# Reading the interface between a minibinder and an HPt domain

The target was a histidine-containing phosphotransfer (HPt) domain protein from Pseudomonadota: MKGAVDLDHLCRYTGGDEALNAEVLKLFDDQVTDMVGRLNAVLDARDAKSWRQITHTLKGAARGIGAFKFADMAAAAEPIDLISDRMSAAAAIENLTTTSAEVRSFIRDYLARAS

The starting design was this 94-residue minibinder: SNSSLTEDFDDNPNVPEETKKKLEKELSKIVKAQLKILRALKAGDKKEYKKYKKYVDEKAKEYEKKLKYYGIKSAGVQIFNLLQKAIKELEKLQ

Predicted complex (target, then binder):
Amino acid sequence: MKGAVDLDHLCRYTGGDEALNAEVLKLFDDQVTDMVGRLNAVLDARDAKSWRQITHTLKGAARGIGAFKFADMAAAAEPIDLISDRMSAAAAIENLTTTSAEVRSFIRDYLARAS
Amino acid sequence: SNSSLTEDFDDNPNVPEETKKKLEKELSKIVKAQLKILRALKAGDKKEYKKYKKYVDEKAKEYEKKLKYYGIKSAGVQIFNLLQKAIKELEKLQ
Repeated sequence: MKGAVDLDHLCRYTGGDEALNAEVLKLFDDQVTDMVGRLNAVLDARDAKSWRQITHTLKGAARGIGAFKFADMAAAAEPIDLISDRMSAAAAIENLTTTSAEVRSFIRDYLARAS
Repeated sequence: SNSSLTEDFDDNPNVPEETKKKLEKELSKIVKAQLKILRALKAGDKKEYKKYKKYVDEKAKEYEKKLKYYGIKSAGVQIFNLLQKAIKELEKLQ
């Protein structure tokens, strides 16, 4: 079964240090929670610039830790026109929220095992 | 596309395996230093902050030059960027 985070990918760039992995994953957890949490207000304001900045950052951060399903959702969200495709943007927020919860559950389990 | 190019991961088959291992170790040291910067900012430790900020600034430039030399687009830049974002956010709180 594929996990929400590809640890082999992450370990490639952290050198396999479990404490380093844990710290990087905690930082991602904080950032994804903050950024996904902002998207509804950004959509309501039709703020296309902020929408693209947030989804672009989420995509890059997710690829960095190996959260490739989440990264794909962020990539799909990035080009959505907030004016003409508002319902697609709302669905994208829901998908990002759901997949971020999967990544956060993986991180929680990882941190519990590392203790 | 933007000038970052950091979103793509590319495993360059022309890079010797021992060179890949060296680069991965260098990135790991940079990431460790970035985490020390974050801890120093949280603790208000200006001496540690300045030490590791200088180290990261210098070593990240060297690492990027090596990636360009070998034609590697590297997902490791994405991890570096994640940590730099966290550092910049804490620096604003100073």

The site was a mostly helical face of the target, with hydrophobic residues such as L20, L27 and F28 alongside polar R12, E23 and Q31. The binder met it mainly with helices 1 and 3. All structures and effects on binding here were computed, and none came from an experiment. Each round made one mutation in the parent, meaning the best binder up to that point.

## Helix 3 and the N-terminal loop

Round 1 tried L82K in helix 3, which ranked far below the parent for predicted binding. The leucine had rested against the target's F28 and Q31, with its backbone hydrogen-bonded to Q31. With lysine there, the complex could not be modelled reliably. A likely reason was the cost of taking a charge out of water and setting it beside an aromatic ring.

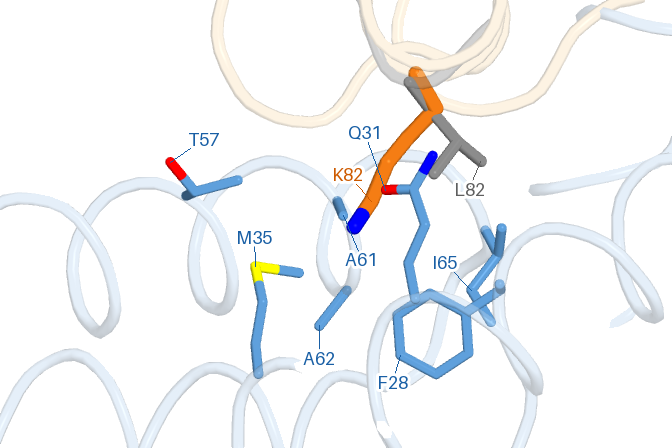
L82K overlaid on the parent's pose near target F28, Q31 and A61, with the old side chain gray, the new one orange and target residues blue. These views use one predicted model apiece and draw its polar contacts as dashes; the text counts only contacts that most of the models share.

Next door, L83R also seemed highly unfavorable in the round 2 prediction. L83 had only grazed the target's L27, yet the arginine variant had no dependable binding pose. Even a lightly contacting position may have little room for a long, charged side chain when it faces hydrophobic surface.

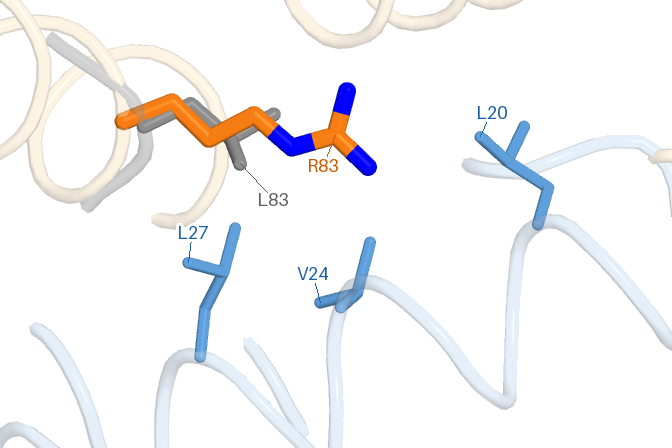
L83R overlaid on the parent's pose, with target L20, V24 and L27.

Round 3 made I79M, which would probably compromise binding. In helix 3, the isoleucine had sat against the target's Y13 and G64. Methionine reached target V24 and I65 instead, and binder L82 lost its contact with target F28. Being hydrophobic was apparently not enough, and the shape of the side chain mattered too.

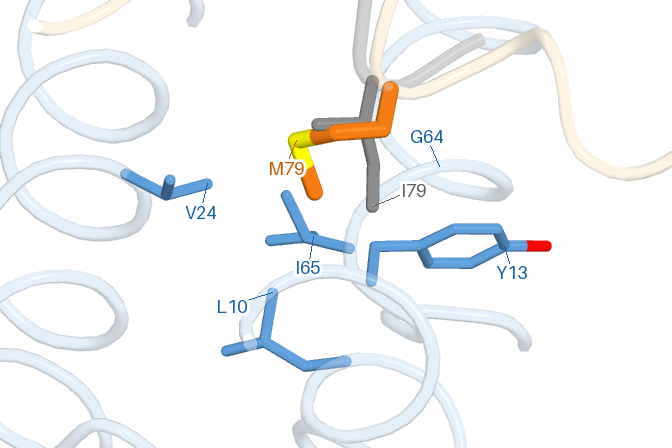
I79M among target L10, Y13, V24, G64 and I65.

With E7Q, in round 4, the binder was expected to bind less well. This N-terminal loop residue went from skimming the target's R63 to skimming its H56 and K59, and the pose moved. Binder S28, V31 and R39 picked up contacts, but binder E24 stopped packing against target R12 and binder R39 lost its salt bridge to target E23. Those losses may have outweighed the gains, though the faint contacts at position 7 did not explain the movement.

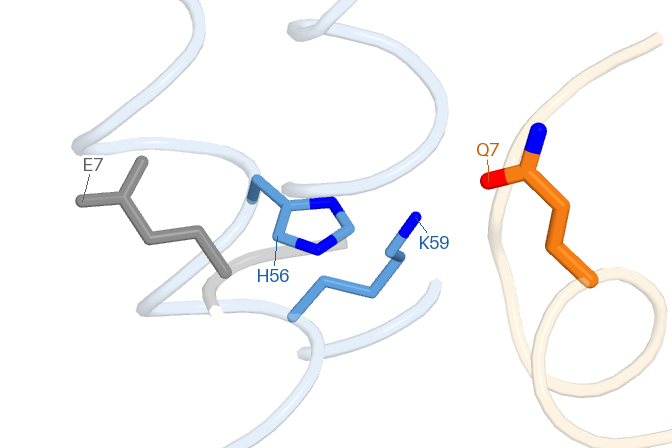
E7Q near target H56 and K59, with the old binder overlaid on the new pose.

Benchmarked against the parent, the I79S variant of round 5 ranked far lower for predicted binding. No trustworthy pose emerged. Serine is small and polar, so it presumably could not replace the nonpolar surface that isoleucine had offered the target's Y13 and G64.

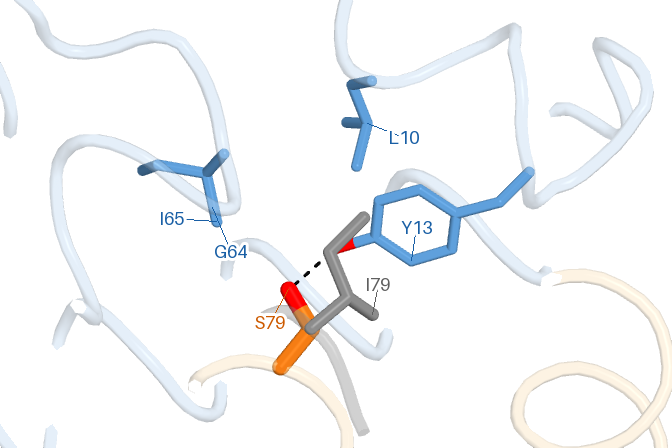
I79S with target L10, Y13, G64 and I65.

Round 6 placed I79N in the parent, and the modelled effect was strongly unfavorable. Again the pose was uncertain. Asparagine is nearer isoleucine in size, but its amide needs hydrogen-bond partners, which suggested that restoring bulk with a polar group did not suit this spot.

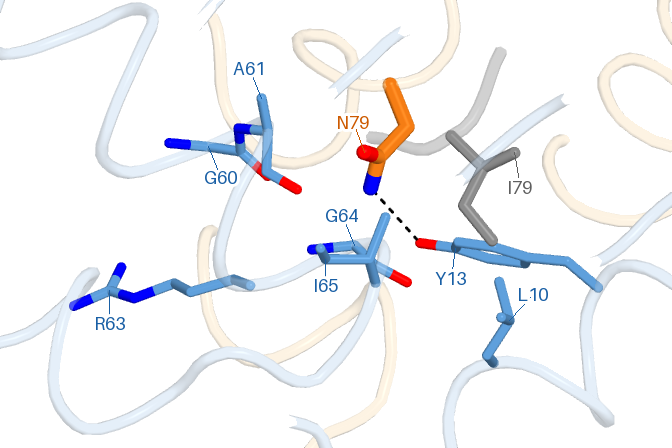
I79N with target Y13, G64, I65 and their neighbors.

F9I, in round 7, would probably leave binding about where it was. The phenylalanine in the N-terminal loop had only brushed the target's Y13, and isoleucine made no consistent contact. There seemed to be little to lose here in this parent.

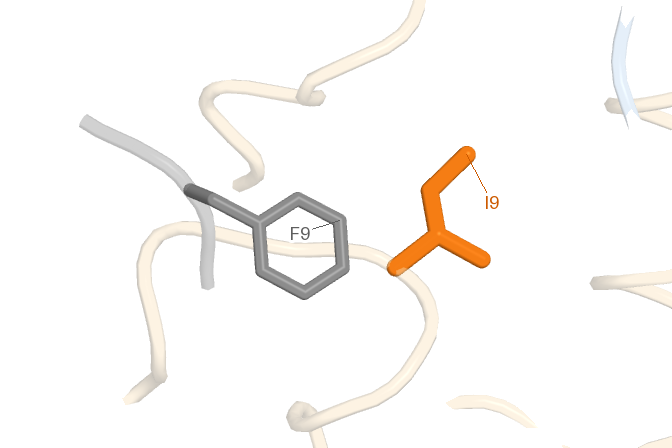
F9I with the old binder overlaid on the new pose and no target residue near enough to draw.

With K85T, in round 8, the binder was predicted to bind about equally well. The helix 3 lysine had leaned on the target's Q31, whereas the shorter threonine had no lasting contact. That bit of packing was apparently dispensable.

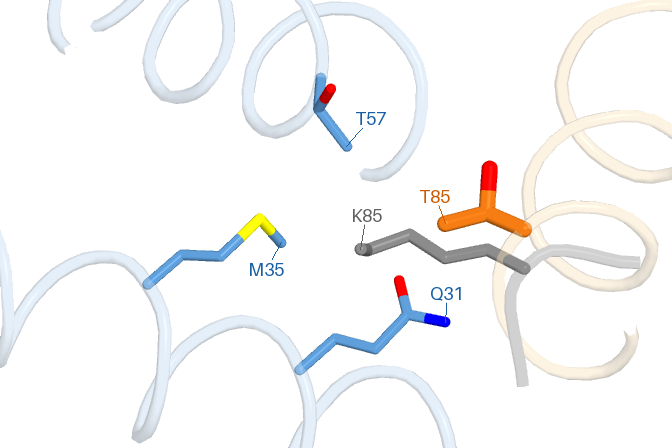
K85T with target Q31, M35 and T57.

## Helix 1 near the target's T14

The S28N variant of round 9 ranked below the parent for predicted binding. The serine had lain just within reach of the target's Y13, T14 and G15, and the asparagine variant could not be placed with confidence. The larger amide may have crowded this stretch, but without a reliable pose that remained a guess.

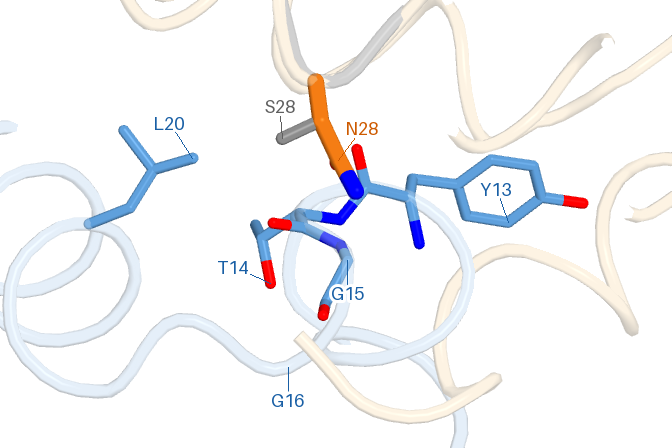
S28N overlaid on the parent's pose, with target Y13, T14, G15 and G16.

## Helix 3 facing the target's G60 to I65

Round 10 introduced Q78R, which appeared unfavorable to modelled binding. The glutamine had rested on the target's G60. Arginine brought a positive charge close to the target's R63, and the pose shifted, plausibly because the two repelled each other.

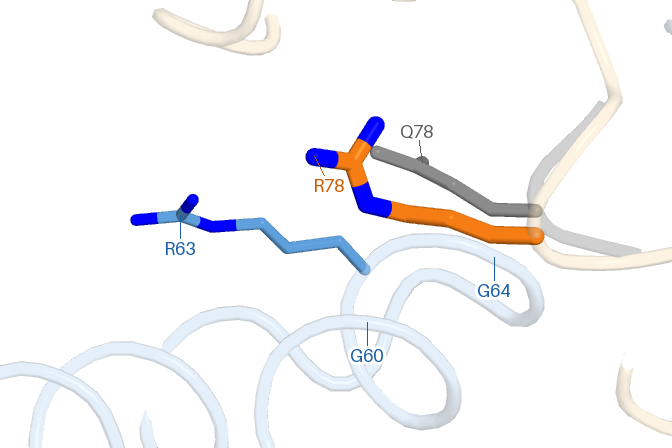
Q78R with target G60, R63 and G64.

Round 11 made Q78Y, which would probably improve binding by a large margin. Where glutamine had lain against target G60, tyrosine packed against target F28, Q31, A61 and G64, and also hydrogen-bonded to Q31. Glycine and alanine leave space on a helix surface, and a flat, uncharged ring with a polar tip seemed well suited to filling it.

The pose moved as well. Binder L35, L38 and L83 gained packing against target A19, E23 and V24, respectively. The salt bridge from binder R39 to target E23 disappeared, as did the contacts of binder I79 with target G64 and binder K85 with target Q31. The gain may therefore have come partly from the overall fit. Q78Y was carried forward as the new parent.

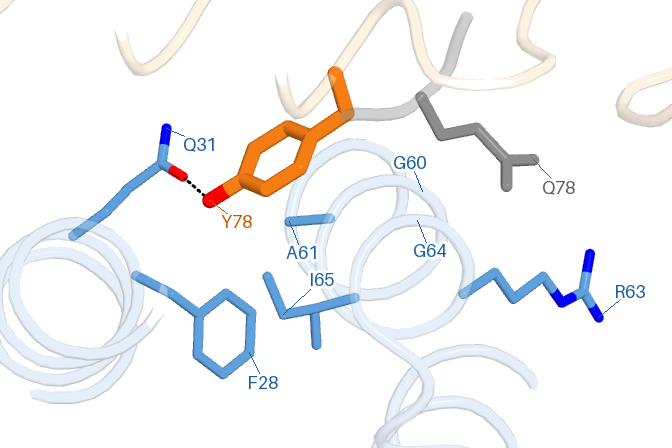
Q78Y with target F28, Q31, A61, G64 and their neighbors.

With I79Y added in round 12, the binder was expected to bind far worse. In the new parent, I79 sat against the target's Y13 and V24. Tyrosine touched target L10, V24, G64 and I65 and hydrogen-bonded to the G64 backbone, but the pose shifted. Binder Y78 lost target G64, binder L82 lost target F28, and binder E24 stopped packing on target R12. The ring seemed to make its contacts at the expense of others. Taken together, the variants at 79 pointed to a need for a compact hydrophobic side chain.

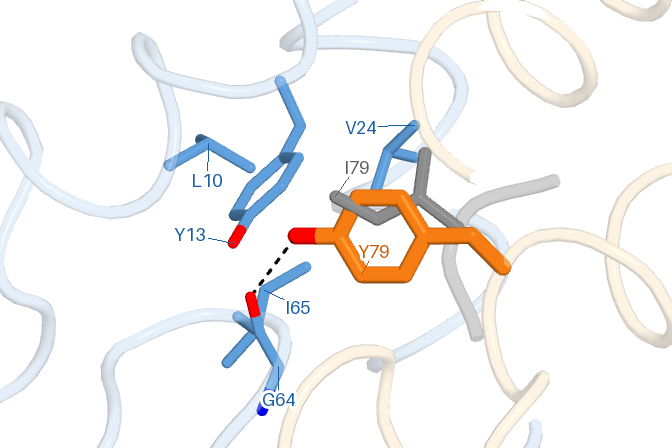
I79Y among target L10, Y13, V24, G64 and I65.

## Helix 1 and the loops flanking the interface

Measured by predicted binding, the V31I variant of round 13 fell below the parent. Both side chains packed against the target's L20 from helix 1, and binder S28 even gained a hydrogen bond to the backbone of target Y13. The contacts did not account for the drop.

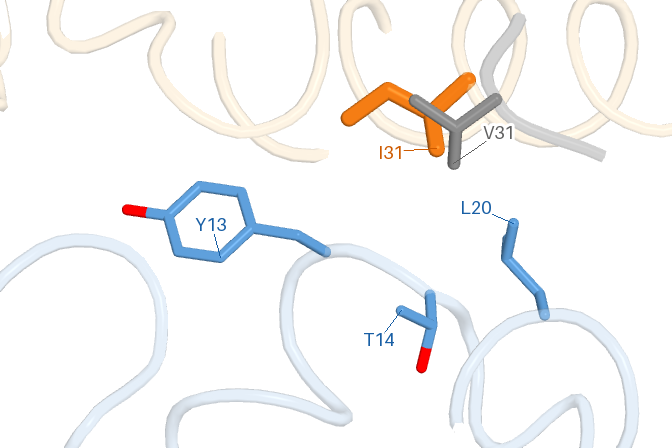
V31I with target Y13, T14 and L20.

V31E, in round 14, seemed largely inconsequential for modelled binding. Glutamate kept the contact with target L20, perhaps through the nonpolar part of its side chain, although binder L27 and I79 both lost their packing on target Y13. Since glutamate was tolerated and isoleucine cost something, no simple rule about size or hydrophobicity described this position.

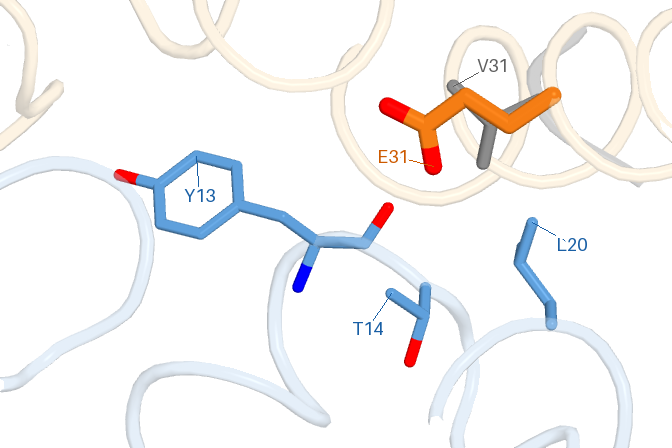
V31E with target Y13, T14 and L20.

Round 15 made E24M, which would probably weaken binding. The helix 1 glutamate had both packed against the target's R12 and formed a salt bridge with it. Methionine kept only the packing. Binder D8 formed its own salt bridge to R12, but this apparently did not make up the difference.

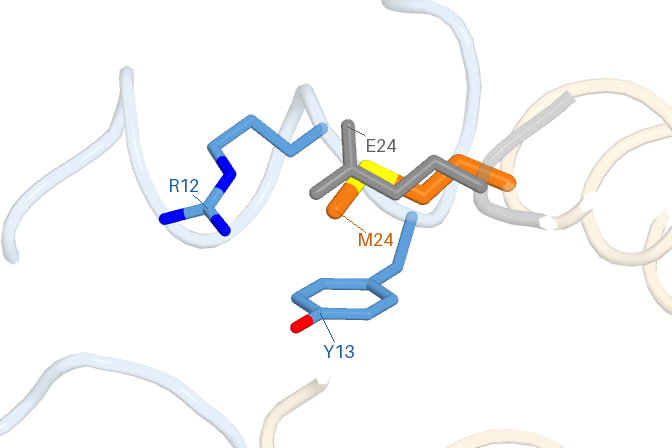
E24M with target R12 and Y13.

With E24K, in round 16, the binder was predicted to bind much worse. Lysine still lay against target R12, but now put like charges together. Binder L38 also lost target E23, and binder L82 lost target F28. The order of acidic, then neutral, then basic suggested that charge was what mattered most at position 24.

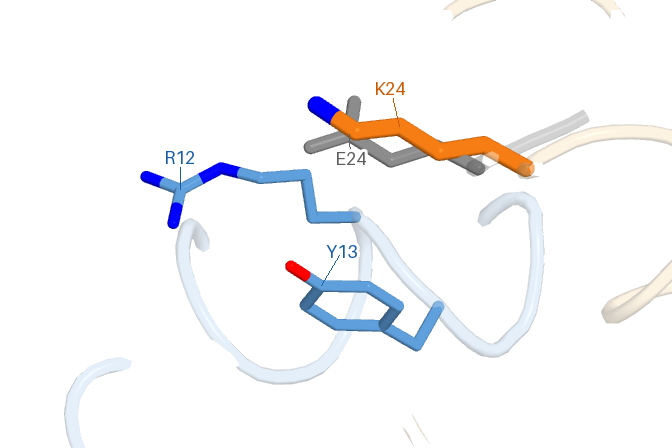
E24K with target R12 and Y13.

Set against the parent, the D8N variant of round 17 ranked lower for predicted binding. The loop aspartate had been on the fringe of the target's H9, R12 and Y13, while asparagine stayed near only H9 and Y13. Losing a negative charge near R12 was a plausible cause, though such weak contacts were thin evidence.

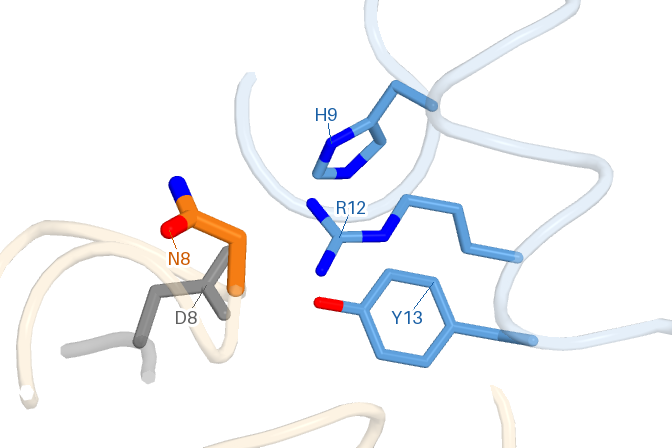
D8N with target H9, R12 and Y13.

Round 18 placed L38K in helix 1, and it appeared favorable to modelled binding. Leucine had packed against the target's E23 without complementing its charge, whereas lysine formed a salt bridge. This gave E23 a positive partner again after the loss of its bridge to binder R39, which likely explained the gain. L38K joined Q78Y in the parent.

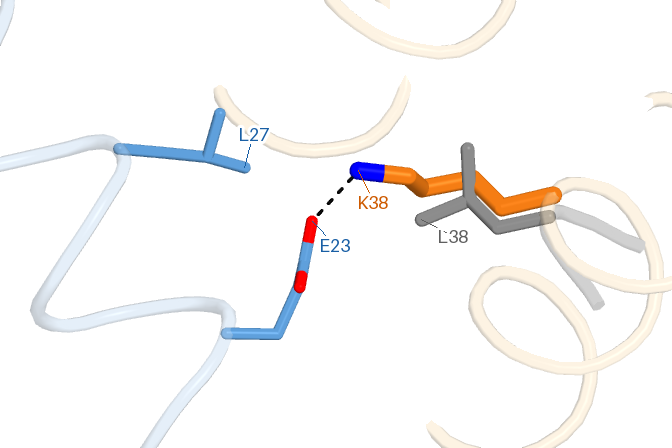
L38K with target E23 and L27.

G76L, in round 19, would probably compromise binding severely. The glycine, in the loop before helix 3, had made only glancing contact with the target's Y13. Leucine had no stable contact, and the pose moved. Glycine allows tight spacing and backbone angles that leucine does not, so either could have mattered, but the contacts did not settle it.

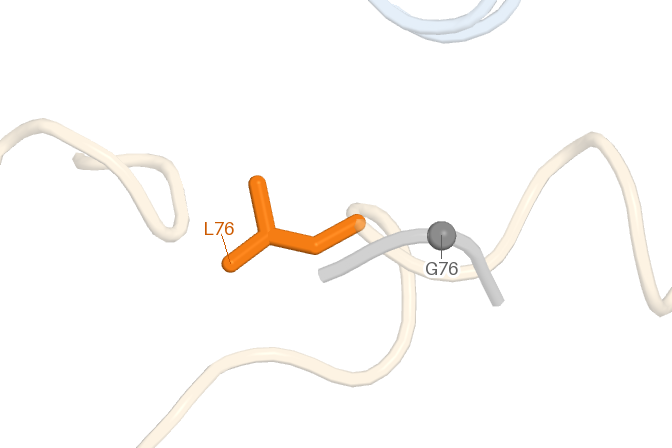
G76L with the old binder overlaid on the new pose and no target residue near enough to draw.

## The whole interface

The best design carried Q78Y and L38K, and ranked far above the start for predicted binding: SNSSLTEDFDDNPNVPEETKKKLEKELSKIVKAQLKIKRALKAGDKKEYKKYKKYVDEKAKEYEKKLKYYGIKSAGVYIFNLLQKAIKELEKLQ

Its interface was modelled with confidence. In that model, binder E24 still packed against target R12, but the salt bridge to R12 came from binder D10.

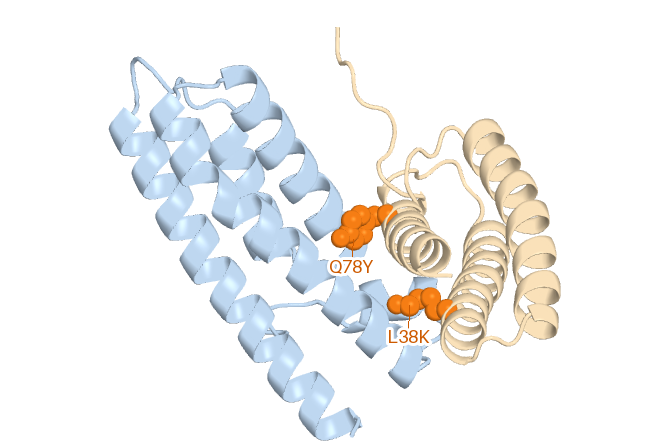
The final complex, with the target pale blue, the binder pale orange and the side chains changed from the start as orange spheres.

The predictions favored a hydrophobic center on binder helix 3. Position 78 did best with tyrosine, its ring against target F28, A61 and G64 and a hydrogen bond to Q31. Position 79 did best with compact isoleucine against target Y13 and V24. Leucines at 82 and 83 covered target V24, L27 and F28, while binder L27 and L35 added packing from helix 1 against target Y13 and L20, respectively.

Around that center, the predictions favored complementary charge: acidic residues at binder 8 and 24 near target R12, and lysine at 38 facing target E23. Positions 9 and 85 tolerated the mutations tried, and 31 accepted glutamate but not isoleucine. The changes to avoid were positive charge at binder 24, 78, 82 or 83, polar, longer or bulkier replacements at 79, removal of the acid at 7, and larger side chains in place of S28 or G76.